A leucine on an exposed strand sits at the centre of this site, between a proline and the polar loop that follows, with the aromatic rings of a helix close by. It belongs to our target, a DUF1795 domain-containing protein from Cyanobacteriota, and facing it is a 70-residue minibinder. All the structures and binding outcomes here are computed, not measured.

The target sequence is: MISVSACAANPPLNNWKIYQNPRYGFTFPYPDQWQAQPPPENQDGQIFSHPDRPEIQIQGFAQSQVELNGLHDGSNFITNQGIKGLLTPTLETTTSRLTLRIYSNQVYYVWEGRSPSSEFAQYYPLFEQIAREYTIP

The starting binder is: MTKENRKKLQEFIEIYEKFLEVLEKLVREKGVGEDEQIIFQANFGEKLDAEVTLEELKELIEELKEKAAQ

That leucine is target L91. The binder pairs a strand with it and lays its first helix across target P89, L91, F120 and Y124. Substitutions are always in the binder, and we compare each variant with the baseline, the best design so far.

We begin with F12→K/F19→T, both in the helix. F12 rests on target L91, E92 and T93, and F19 nestles among P89, L91, F120 and Y124. Modelling suggests poorer binding. No reliable pose emerges, so the new contacts are unknown, and losing either ring could be responsible.

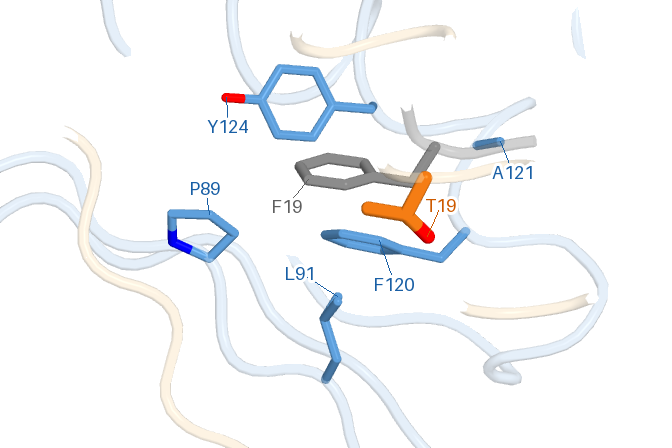
F19→T beside target P89, L91, F120 and Y124, with the old side chain gray, the new one orange and target residues blue. These views use one predicted model apiece and draw its polar contacts as dashes; the description keeps to bonds found in a majority of the models.

Next, F19→S alone replaces the ring lying among those four target residues. This variant is predicted to underperform the baseline. Its placement is uncertain, but a small, polar serine presumably leaves the hydrophobic patch uncovered.

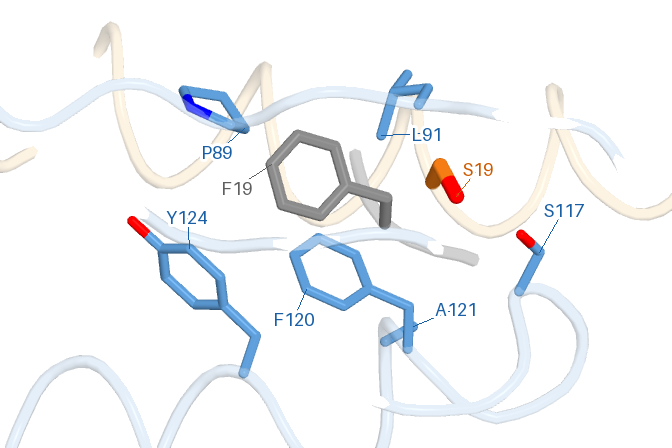
F19→S with target P89, L91, F120 and Y124.

F19→I offers the same patch a branched hydrocarbon. The prediction is reduced affinity, again without a dependable pose. Hydrophobicity alone seems insufficient, and the ring's reach and flat shape may matter.

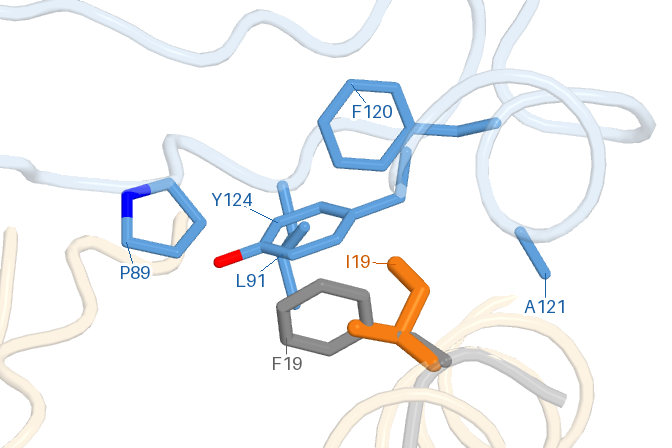
F19→I with target P89, L91, F120 and Y124.

I15→L/F19→H changes that ring along with helix residue I15, which touches target S117. Binding probably deteriorates sharply. The binder cannot be placed with confidence. Histidine may be too polar for the patch, though the leucine could share the blame.

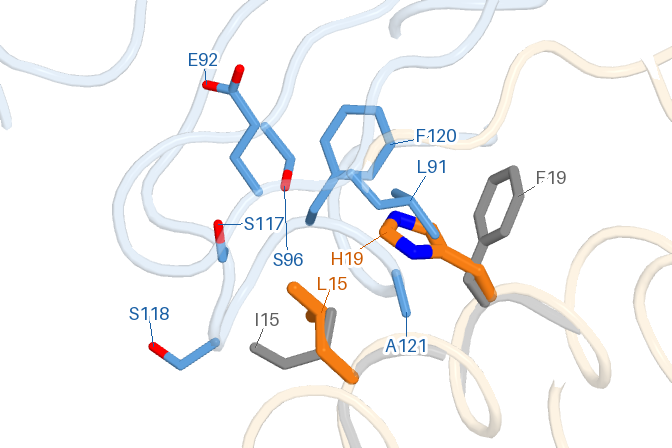
I15→L/F19→H laid onto the earlier design's pose, near target L91, S117 and F120.

E36→Q takes us to a binder loop, where the glutamate only grazes target N76 and F77. The modelled complex is much tighter, and this becomes the baseline. Q36 hydrogen-bonds to the backbone of target L87 and lies against P89, while binder I15, I38 and I39 gain contacts with target S118, L91 and T90, respectively. A neutral amide is easier to bury than a carboxylate, which plausibly lets the loop settle.

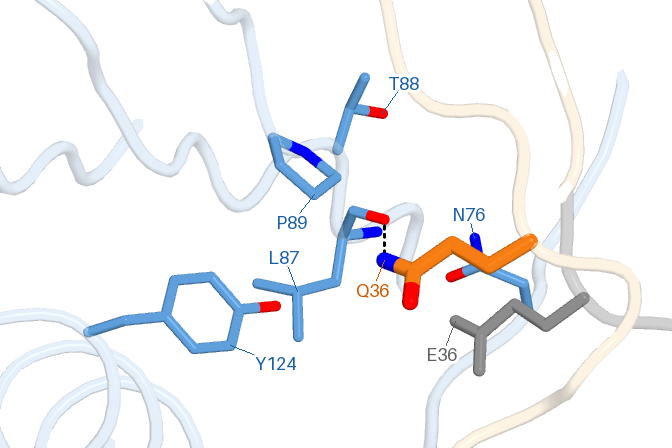
E36→Q near target N76, L87 and P89, with the old binder laid onto the new pose.

In I15→T/A42→L, the isoleucine starts against target S117 and S118, and the strand alanine skims L91 and T93. The calculation points to weaker binding. T15 keeps both serine contacts, and L42 hardly reaches target T93, so the contacts leave the loss unexplained.

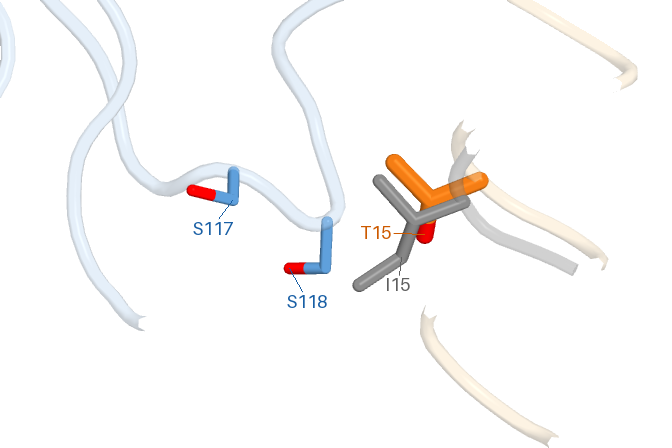
I15→T beside target S117 and S118.

I15→V/I39→S alters the same helix position and strand residue I39, which covers target T88 and T90 and pairs its backbone with P89 and L91. This binder is expected to fall short of the baseline. V15 retains its contacts, while S39 keeps the backbone bonds but loses target T88. Binder Y16 gains a hydrogen bond to the target's E92 backbone, and binder N43 loses one to T93. Thinner strand packing may be the cost, although neither substitution is isolated.

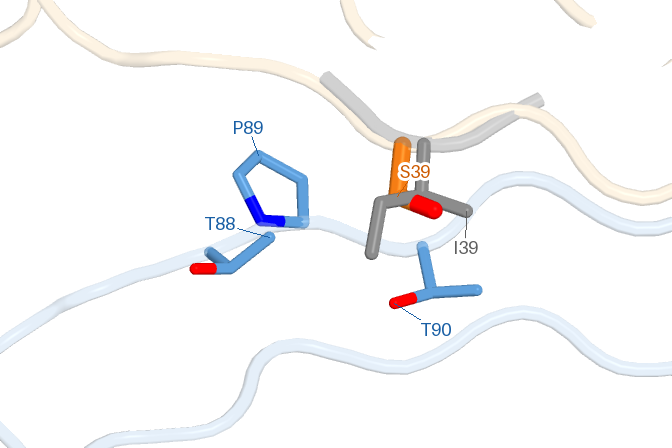
I39→S against target T88, P89 and T90.

Now consider Q36→L/Q41→R. Q36 contacts target L87 and P89, and strand residue Q41 shares a backbone hydrogen bond with L91. The pair is computed to enhance affinity, and both are carried forward. L36 trades its hydrogen bond for packing against target L87 and P89. R41 adds a salt bridge to target E92 and a backbone bond to T93, though it nears the positive R97. Binder K30 loses its salt bridge to target E128, and binder I38 leaves L91. The hydrophobic fit, the new charge pair or both may outweigh those losses.

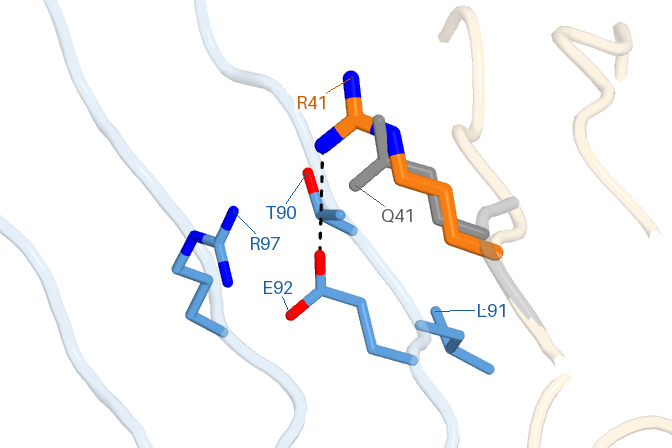
Q41→R with target L91, E92 and R97.

Back on the helix, Y16→L/L26→M changes residues touching target L91 and Y124, respectively. Predicted binding improves, and both join the baseline. L16 still meets target L91, while M26 spans Y124, P125 and E128. Binder F12 gains contact with target E92, and R41 gives up its backbone bond to target T93. Methionine's flexible reach may help, but we cannot divide the credit.

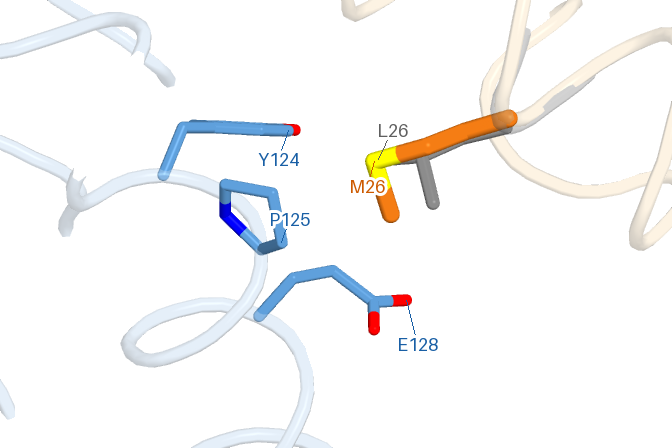
L26→M beside target Y124, P125 and E128.

V32→E puts an acid at a loop position that leans on target R132. The modelled complex is about as tight as before, so valine stays. E32 forms a salt bridge with that arginine but also approaches target E128, and attraction and repulsion may cancel.

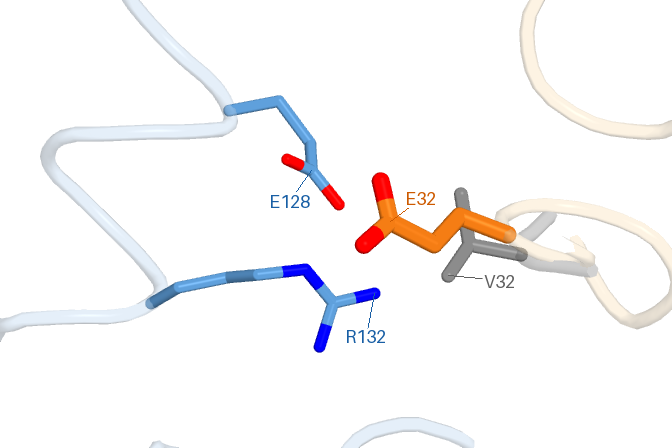
V32→E with target E128 and R132.

F12→R/N43→S replaces the ring over target L91, E92 and T93, and a strand asparagine that just brushes T93. Modelling suggests essentially unchanged binding, and neither is kept. R12 hydrogen-bonds to the target backbone at E92 and T93, S43 remains peripheral, and binder L16 and F40 lose their packing on L91. New polar contacts may offset lost hydrophobic ones.

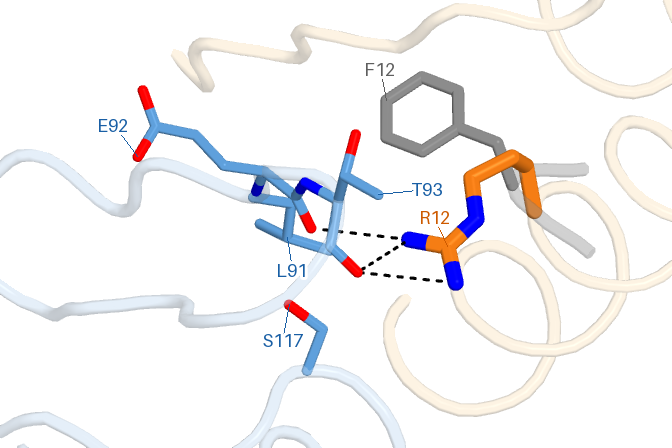
F12→R near target L91, E92 and T93.

F19→Y/M26→K adds a hydroxyl to the ring in the hydrophobic patch and replaces the methionine along target Y124, P125 and E128. This variant trails the baseline in predicted binding. Y19 keeps the same neighbours, while K26 loses target P125 but forms a salt bridge with E128. Burying either polar group could be costly.

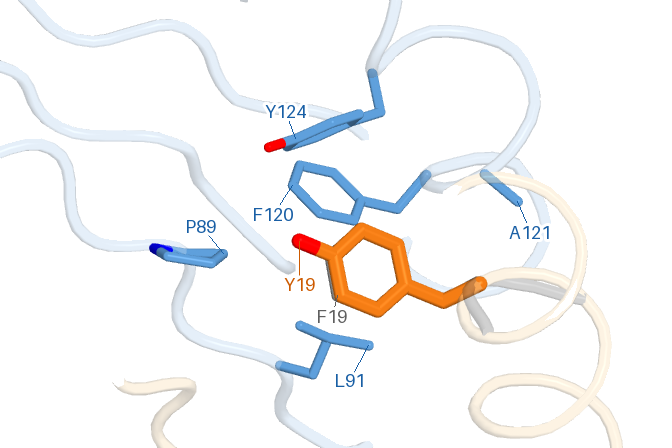
F19→Y among target P89, L91, F120 and Y124.

In L36→E/I38→V, both original residues touch target P89, and the leucine also meets L87. Computed affinity drops steeply. V38, on the strand, keeps its contact, but E36 only grazes target N76. This fits the earlier sign that position 36 disfavors an acid, though the shorter valine may contribute.

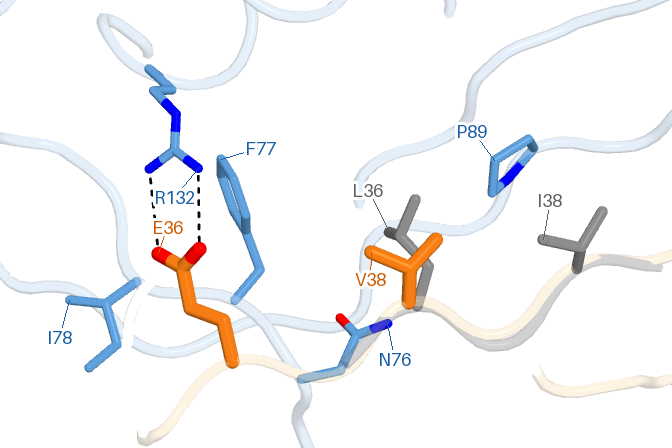
L36→E/I38→V near target N76, F77 and P89, with the old binder laid onto the new pose.

V32→E/F40→V changes the valine against target R132 and a strand phenylalanine against L91. Binding is expected to hold roughly steady. E32 again meets both target charges, V40 scarcely reaches L91, and binder I15 and L23 lose target S118 and Y124, respectively. The F40 ring appears dispensable here.

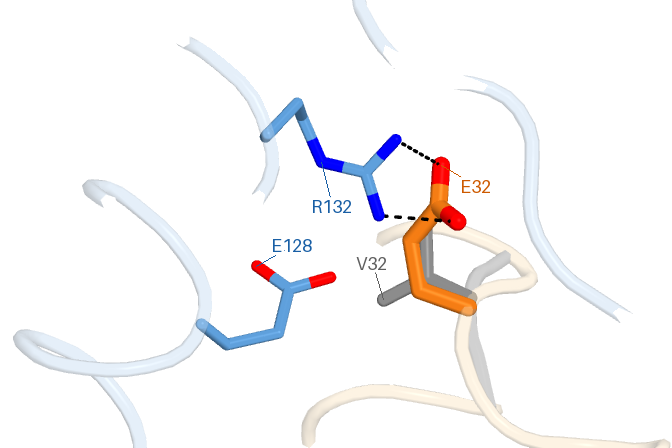
V32→E alongside target E128 and R132.

M26→N/F40→V combines that removal of a ring from target L91 with a change to the methionine spanning Y124, P125 and E128. The complex is likely no tighter or looser, by prediction. Both new side chains make only glancing contact, while binder V22 picks up target Y124. That may compensate, and it cautions us against crediting methionine alone for the earlier gain.

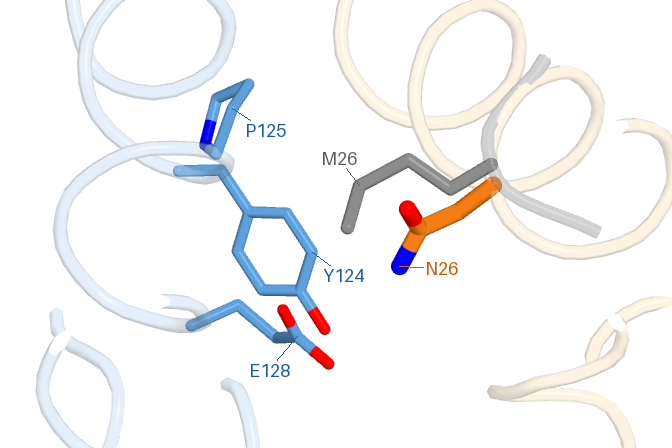
M26→N with target Y124, P125 and E128.

Q37→L alters a loop residue at the fringe of target N76, T88 and P89. The calculation indicates similar binding, so the baseline stands. Leucine stays just as peripheral, presumably too distant for its chemistry to matter.

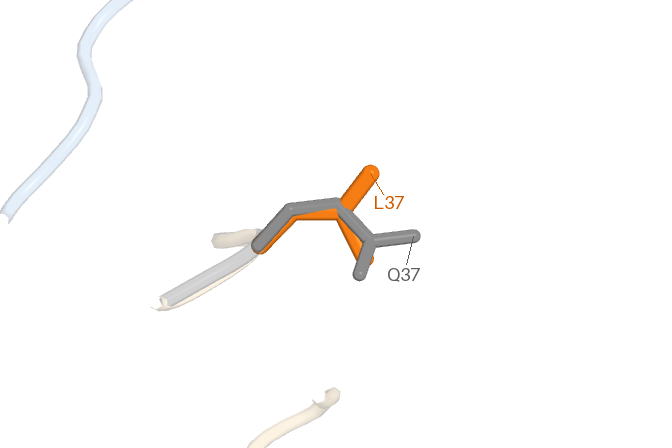
Q37→L, with no target residue close enough to be drawn.

With V22→Y/I38→L, the helix valine starts against target A121 and P125, and the strand isoleucine against P89. This binder is predicted to fall far below the baseline. Y22 now meets target Y124 and P125, and L38 keeps P89. Binder F19 gains target A121, but binder I15, L23 and M26 lose S118, Y124 and P125, respectively. The bulky tyrosine may displace the helix, although altered branching at position 38 could also hurt.

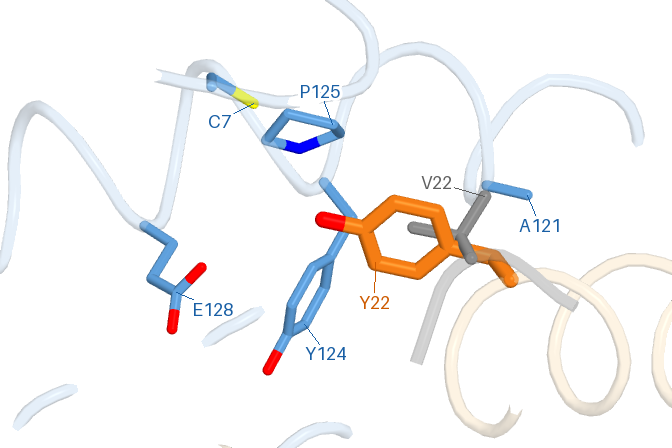
V22→Y near target A121, Y124 and P125.

F12→V shrinks the side chain covering target L91, E92 and T93. The prediction is neutral for affinity, and phenylalanine stays. V12 merely brushes target T93, and binder I15 and L23 lose S118 and Y124, respectively, so these contacts seem to contribute little.

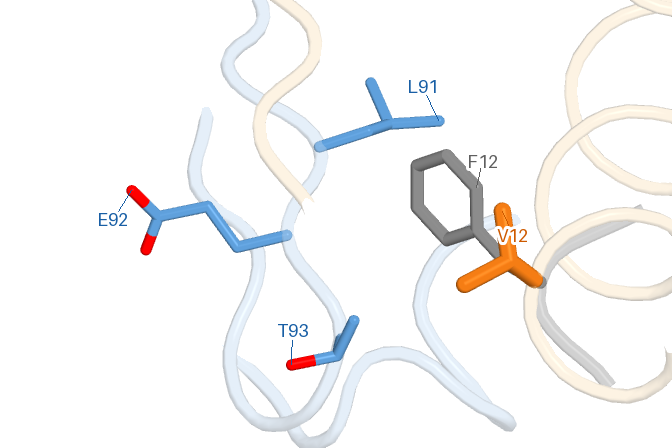
F12→V beside target L91, E92 and T93.

The best design overall therefore carries Y16→L/L26→M/E36→L/Q41→R. Its predicted binding is far better than that of the starting binder, and its interface is modelled with confidence.

Its sequence is: MTKENRKKLQEFIEILEKFLEVLEKMVREKGVGEDLQIIFRANFGEKLDAEVTLEELKELIEELKEKAAQ

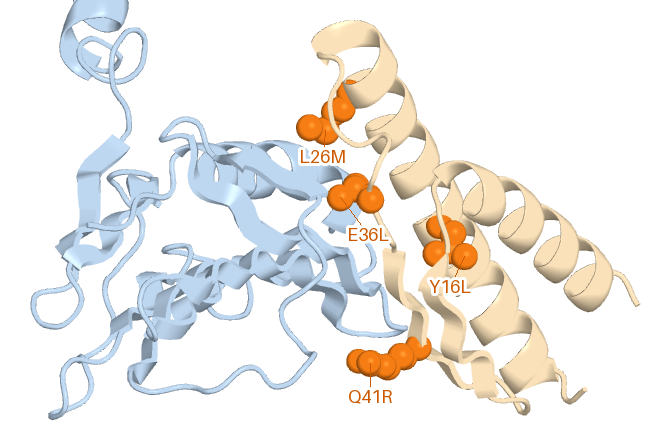
The whole final complex, with the target pale blue, the binder pale orange and side chains that differ from the start as orange spheres.

So what does this target want? The predictions favor phenylalanine at binder position 19, set among target P89, L91, F120 and Y124, and an uncharged residue at 36, leucine in the best design, against target L87 and P89. They favor a binder strand paired with the target's backbone, with isoleucines at 38 and 39 and arginine at 41 near target E92. On the binder helix they favor isoleucine at 15, leucine at 16 and a compact valine at 22, although these strand and helix preferences all rest on paired substitutions. Binder positions 12, 32, 37, 40 and 43 look more forgiving, and 26 accommodates methionine or asparagine. The predictions argue against a small, polar or branched replacement at 19, an acid at 36 and, more tentatively, a bulky ring at 22.